# Reading a nanobody's interface with MraZ

The starting design is a nanobody that sets all three binding loops, CDR1 to CDR3, against a helix and neighbouring loops of MraZ, a transcriptional regulator from Rhodobacterales.

Target sequence: MAVGFAGTYHQKVDGKGRVSVPLKMRRVIEAGDPDWDTEKGGTVHLVFGSHLKGYVQGYTVAQFARLEERILSLKESNPMRDRMQRMILGKSTPLDVDKSGRTILPKEIREKLGVDDAGMDLRYVGLGDRFEVWPAPDYVERVEVEDEAWLAEQGEGFNLLAALAED

Starting nanobody: QVQLVESGGGLVQAGGSLRLSCAASGFTVSDNNTYWYRQAPGKEREWVAAILPIGDVLRYADSVKGRFTISRDNAKNTVYLQMNSLKPEDTAVYYCNVEVANPNNGADEYWGQGTQVTVSA

Folding the sequences together gives this model.
């Protein structure tokens, strides 16, 4: 069984930052958290560094540990190591998720997404080793439109999966 | 219709073993988390073990680690709880439980009727 986030989901966050993680993503978070408590829930890690423009990335406990290990294994002479430490590890927060997938987005995350007292429609997008949370209109405008434009530049008969053979 | 039917309970002496079965219909055990709970007389229902198909993860309460093993048989659509080295404290009604996805990206919860396990000193 693959242990990774997939699919796209719509959720709403209210003005107090209350939101639920979709069930299929909660199951990934649960499986990826060695300390998940069946009655109390567990933890998801959110990254909100400046490289993420108006959206956040989420990781299971296991996925975040692997990301941290990879960053820290870079040579200290690599100029990107310190930047990744600041933007990814330094701009991250563990977030409590209850057994039903409910959580409260902290202030840093609400500010990153632009959530105010009216709440907001969110798009959750699974990308395998992480998920992303976007304001729903921003995802359409910045991701879906760009992907459509990129596809239009490819020829007829373009096969997206062919890229897997290039490795 | 979702149904869960537990079986395999009974009376056993301390140190003995039992294997509980949870036969499922209306969903597949290969796609859904399945949990075992137990409830002793006068006590609240407590979680015992879980089998999570994603990542093939098995979880156990501290009180049963090393003694109990959860497993599934996809062909029979059945989840098992192998209980070894039983203690009088394990005496309880054992229930299986499942969360099945609903159309609103949430879950509906279902319980079996339970099977009695009694461990004599």
């Amino acid at each position: 069984m693959a242990v990774g986030f997939a699919g796209t989901y719509h959720q709403k966050v209210d003005g107090k930052g209350r939101v639920s993680v979709p069930l299929k993503m909660r199951r990934v978070i649960e499986a990826g958290d060695p300390d998940w408590d069946t009655e109390k829930g567990g933890t998801v890690h959110l990254v909100f560094g400046s490289h993420l423009k108006g959206y956040v990335q989420g990781y299971t406990v296991a996925q975040f540990a692997r990301l941290e290990e990879r960053i820290l294994s870079l040579k200290e002479s690599n100029p990107m190591r310190d930047r990744m430490q600041r933007m990814i590890l330094g701009k991250s927060t563990p977030l409590d998720v209850d057994k039903s997938g409910r959580t409260i987005l902290p202030k840093e995350i609400r500010e990153k997404l632009g959530v105010d007292d009216a709440g907001m429609d969110l798009r959750y997008v699974g990308l395998g080793d992480r998920f992303e949370v976007w304001p729903a209109p921003d995802y359409v405008e910045r991701v879906e439109v760009e992907d459509e434009a990129w596809l239009a530049e490819q020829g007829e008969g373009f096969n997206l999966l062919a890229a897997l053979a290039e490795d | 219709q979702v149904q869960l039917v537990e079986s395999g309970g009974g009376l056993v002496q301390a140190g003995g073993s039992l294997r509980l079965s949870c036969a499922a219909s209306g969903f597949t055990v290969s796609d859904n988390n399945t949990y075992w709970y137990r409830q002793a007389p006068g006590k609240e229902r407590e979680w015992v073990a879980a089998i999570l198909p994603i990542g093939d993860v098995l979880r156990y309460a501290d009180s049963v680690k090393g003694r109990f093993t959860i497993s599934r048989d996809n062909a029979k659509n059945t989840v098992y709880l192998q209980m070894n080295s039983l203690k009088p404290e394990d005496t309880a009604v054992y229930y299986c439980n499942v969360e099945v996805a609903n159309p609103n990206n949430g879950a509906d919860e279902y319980w079996g009727q339970g099977t009695q396990v009694t461990v004599s000193a």

Numbering is sequential along each chain, without an antibody scheme. In CDR1, N32 hydrogen-bonds to target R27, and N33 and Y35 to target E30. In CDR2, L52, I54 and V57 gather around target A31, while R59 bonds to the target's backbone. CDR3 forms a salt bridge from E99 to target R26 and meets target L23 through N105 and A107. Framework W47 rests on target T38.

Every structure and binding effect here is computed, not measured. Each variant is built on the best design so far, called the template, and compared with it.

## The loops around the helix

Would D31G/L52Y be expected to raise or lower binding?

Result: Lower it sharply, most likely. Binder D31 grazes target R27 and L52 lies against target E30 and A31, but the variant cannot be placed reliably. Tyrosine may crowd the helix, or glycine may loosen CDR1.

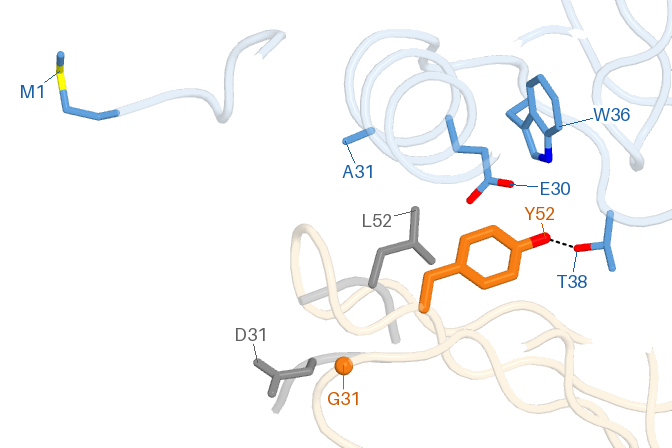
D31G/L52Y near target E30, A31, W36 and T38, with old side chains gray, new ones orange and target residues blue. Dashes in these pictures mark polar contacts in a single prediction; the discussion ignores those that don't recur across predictions.

Is N105L/A107V likely to strengthen binding?

Result: No, it probably weakens it greatly. In the template, N105 touches target P22 and shares a backbone hydrogen bond with target L23, which A107 also contacts. No dependable binding arrangement emerges afterward, perhaps because this stretch tolerates extra hydrophobic bulk poorly.

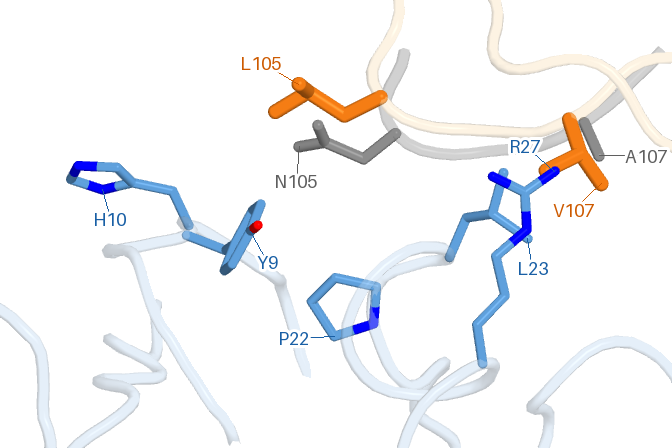
N105L/A107V laid onto the template's pose, beside target Y9, P22 and L23.

Does V57I/G106L bind more tightly or more loosely than the template?

Result: More tightly, by prediction. I57 keeps valine's contact with target A31, though binder L52 loses its own. Where G106 only brushes target L23, leucine also lightly reaches Q11, S20 and V21, and binder W47 picks up target E39. Broader surface coverage may explain the gain. Both changes enter the template.

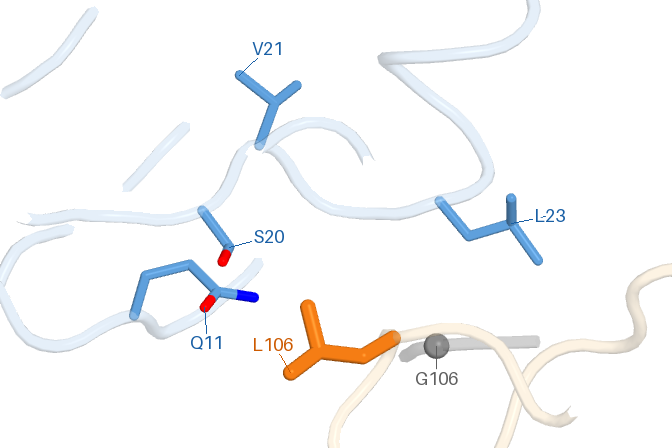
G106L beside target Q11, S20, V21 and L23.

## The CDR3 tip and the other loops

How is binding affected by I54V/N105G?

Result: Negatively, the prediction says. Binder position 54 trades target A31 for V3 while staying on R27, and binder L52 leaves target E30. G105 keeps the backbone bond to target L23 but loses the packing against target Y9 that N105 makes in this template. Either trimmed side chain could be responsible.

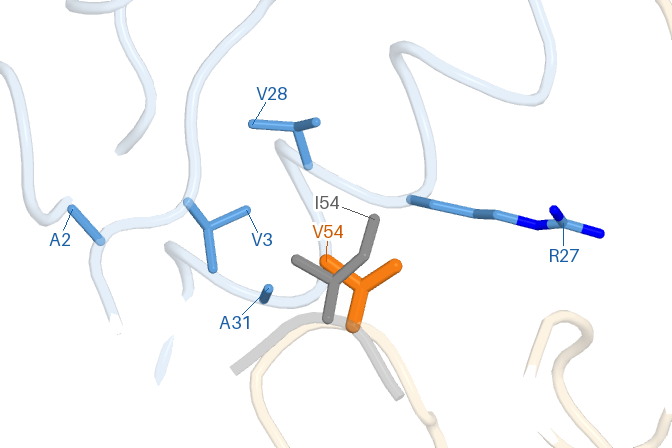
I54V among target V3, R27, V28 and A31.

Would skipping D56T/N105Y mean missing a better binder?

Result: No, predicted binding declines steeply. Binder position 56 gives up only a faint touch on target M1. Y105 retains the contacts with target Y9 and L23, and binder N104 gains a backbone hydrogen bond to target Q11. These contacts do not explain the drop.

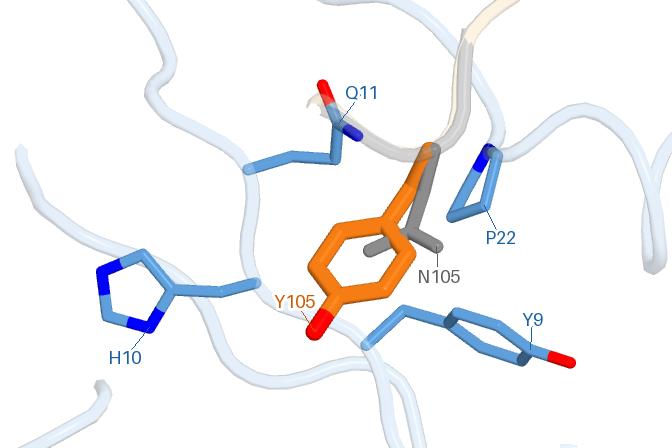
N105Y beside target Y9, H10, Q11 and P22.

True or false: N105S/L106F would impair recognition of MraZ?

Result: True, and the modelled loss is large. S105 holds the backbone bond to target L23 but lets go of Y9. F106 presses on target Q11 and S20, which leucine only skims. That added contact may not repay the loss of Y9, or the rigid ring may strain the loop.

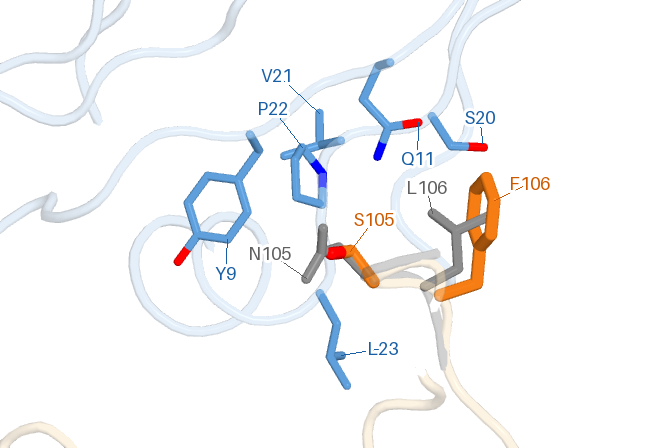
N105S/L106F near target Y9, Q11, S20 and L23.

## The helix's charged and nonpolar patches

Should N33L/A101G raise or lower binding?

Result: Lower it considerably, most likely. Binder N33 hydrogen-bonds to target E30 and A101 just reaches target L23, whereas the variant has no trustworthy placement. Leucine's side chain cannot make that bond, and glycine may leave CDR3 too flexible.

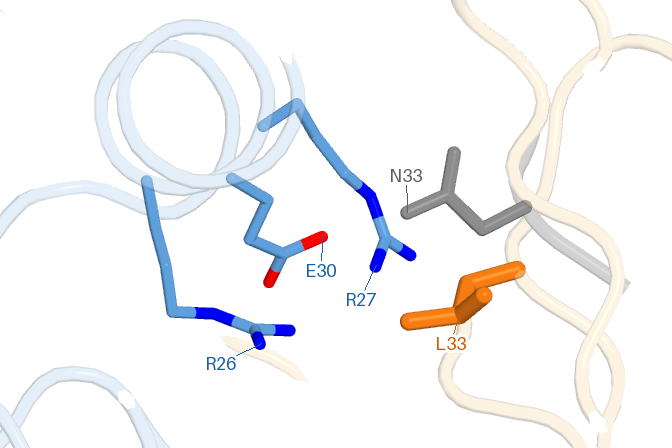
N33L beside target R26, R27 and E30.

Is P53V/I54V likely to strengthen binding?

Result: Yes, likely. Neither proline nor valine at binder position 53 contacts MraZ steadily here, and W47 loses target E39. However, V54 adds target V3 and V28 to isoleucine's R27 and A31. Since I54V also appears in a losing pair, removing proline may help it seat, or N105G may have masked its benefit. Both changes carry forward.

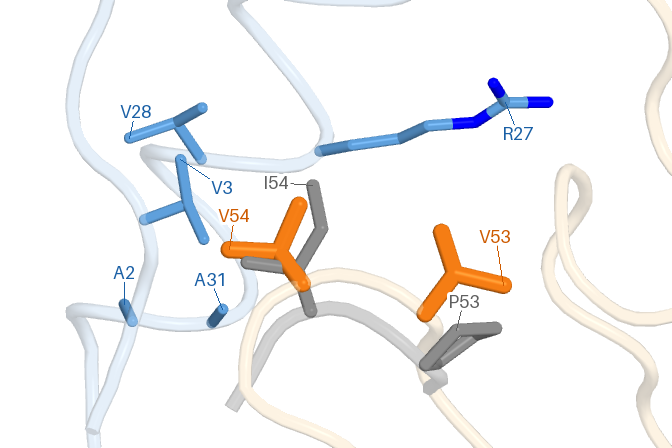
P53V/I54V near target V3, R27, V28 and A31.

Does V54Q/A107V hold MraZ more tightly or more loosely?

Result: Far more loosely, as computed. Binder V54 nestles among target V3, R27, V28 and A31, and A107 meets target L23, but the variant finds no convincing fit. Polar glutamine plausibly suits that largely nonpolar patch badly. A107V is also suspect, having now appeared in two such variants.

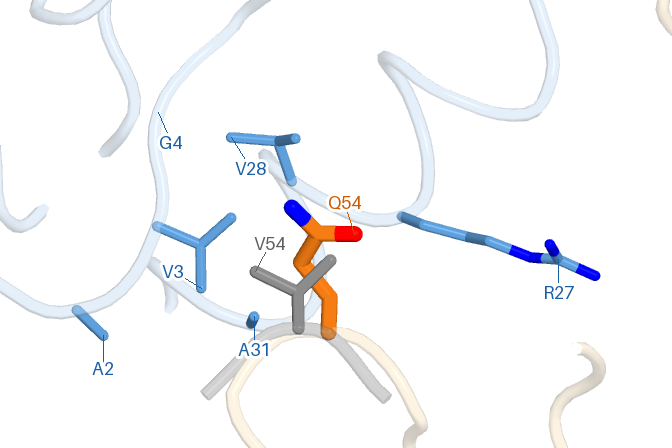
V54Q among target V3, R27, V28 and A31.

What does N33D/L52P do to binding?

Result: It is predicted to weaken it. Binder D33 gains salt bridges to target R26 and R27, but replaces a hydrogen bond to target E30 with a nearby like charge. Proline gives up most of leucine's contact with target E30 and A31. Binder N32 and Y35 also lose hydrogen bonds. The new salt bridges, including one from binder R59 to E30, apparently fail to compensate.

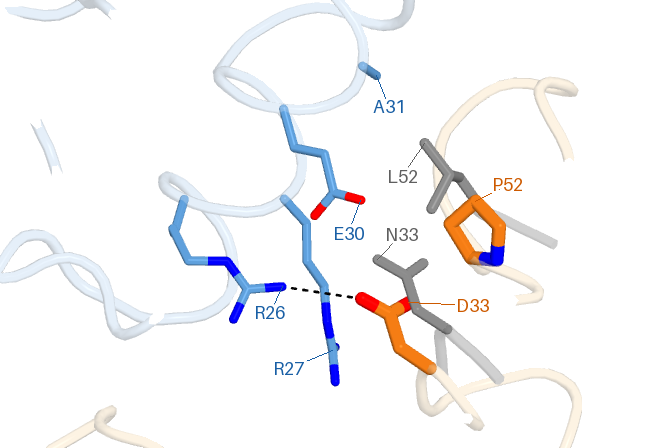
N33D/L52P beside target R26, R27, E30 and A31.

Would passing over L52Y/R59I cost us a better binder?

Result: No, expected binding falls sharply. Y52 leaves target A31, keeps E30 and hydrogen-bonds to W36 and T38. I59 loses all of arginine's bonds to the target backbone at E30, A31 and D33, and binder Y35 loses its bond to E30. Those losses may dominate, although L52Y also fares badly in a variant that retains R59.

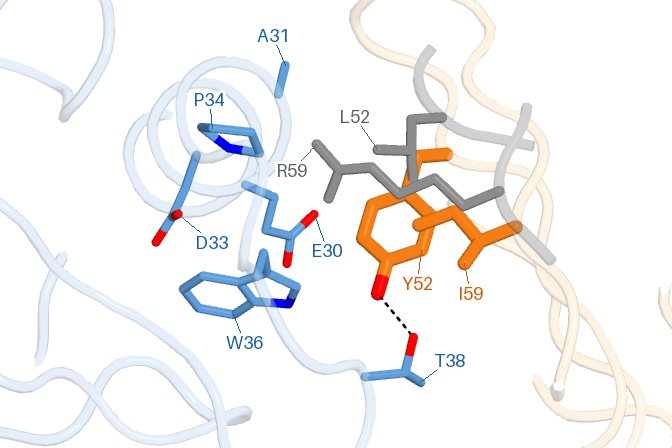
L52Y/R59I near target E30, A31, D33, W36 and T38.

## Packing around target L23 and A31

True or false: E99D/N105D would impair recognition?

Result: False; recognition is predicted to improve. The shorter D99 keeps the salt bridge to target R26 and the backbone hydrogen bond to R27, and now also sits against L23. D105, shaped much like asparagine, preserves the contacts with target Y9 and L23. Binder Y37 loses target E39. A snugger CDR3 or the added negative charge may help, and both changes join the template.

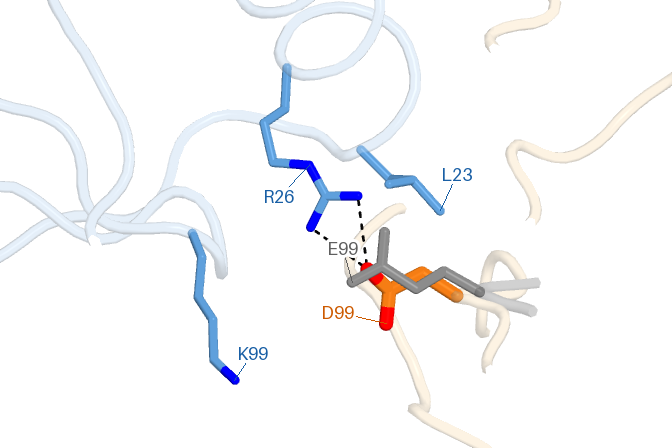
E99D beside target L23, R26 and K99.

Would D31A/L52I be expected to raise or lower binding?

Result: Lower it, most likely. Binder position 31 keeps the backbone hydrogen bond it now makes to target R27, I52 covers target E30 and A31 as leucine does, and binder Y37 regains target E39. The contacts offer no clear reason for the decline.

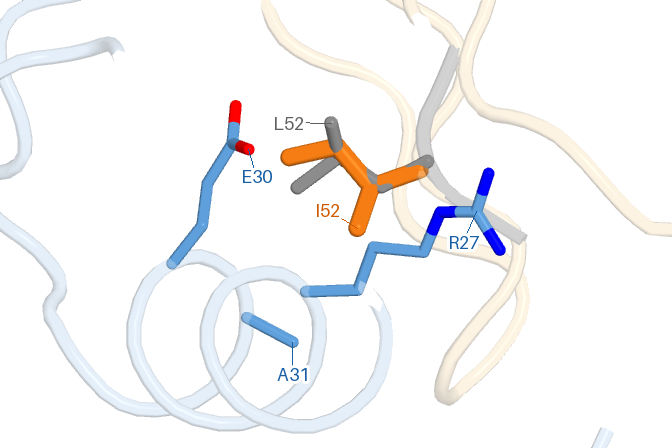
L52I beside target R27, E30 and A31.

Is V53S/V54L likely to strengthen binding?

Result: No, it probably weakens it. Binder V53 now leans on target M1, a contact serine loses. L54 reaches the same target residues as valine, while binder D99 slips off target L23. Lost nonpolar contact or a poorer fit for leucine could account for this.

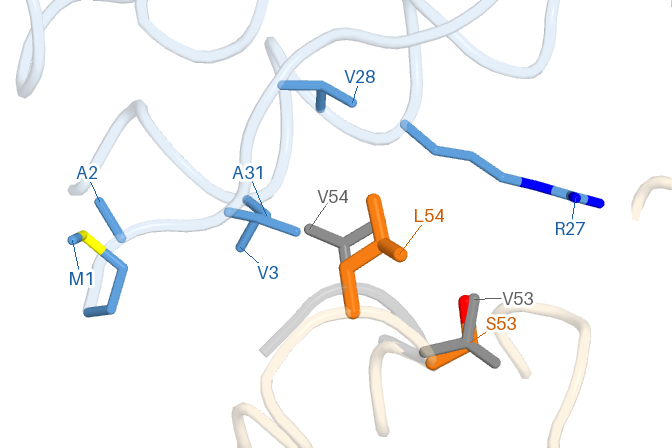
V53S/V54L near target M1, V3, R27, V28 and A31.

Does L106E/A107S bind more tightly or more loosely?

Result: More loosely, by prediction. Binder L106 rests on target S20, whereas glutamate only grazes Q11, S20 and L23. S107 keeps alanine's contact with target L23, but binder D99 loses its own, and N104 loses a backbone bond to target Q11. A new bond from binder Y37 to target T38 seemingly cannot offset a less well seated CDR3.

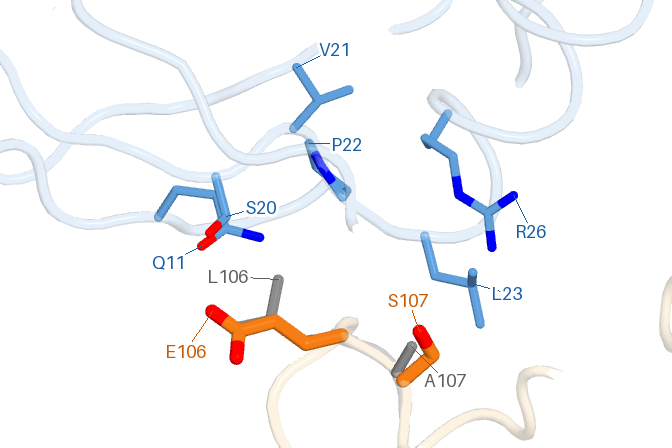
L106E/A107S near target Q11, S20 and L23.

## The whole interface

The best design carries P53V/I54V/V57I/E99D/N105D/G106L. It is predicted to bind far better than the start, with a confidently modelled interface.

Final nanobody: QVQLVESGGGLVQAGGSLRLSCAASGFTVSDNNTYWYRQAPGKEREWVAAILVVGDILRYADSVKGRFTISRDNAKNTVYLQMNSLKPEDTAVYYCNVDVANPNDLADEYWGQGTQVTVSA

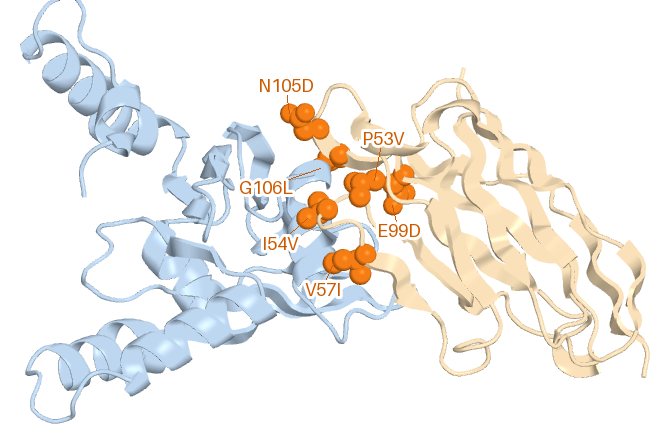
The final complex, with MraZ pale blue, the nanobody pale orange and side chains that differ from the start as orange spheres.

Because the changes come in pairs, preferences at single positions are inferences. Facing target R26, R27 and E30, the predictions favor neutral hydrogen-bonding side chains at binder N32, N33 and Y35, plus a short acid at 99. Binder R59 secures the adjoining target backbone, and W47 covers target T38.

Around target V3, V28 and A31, they favor closely sized aliphatic residues in the binder: L52, V53, V54 and I57. Near target Y9, S20 and L23, they favor aspartate or asparagine at binder position 105, leucine at 106 and alanine at 107.

The predictions argue against reshaping binder L52, putting a long polar side chain at 54, or making 105 smaller or hydrophobic. They also disfavor trading the hydrogen bonds around target E30 for new contacts nearby.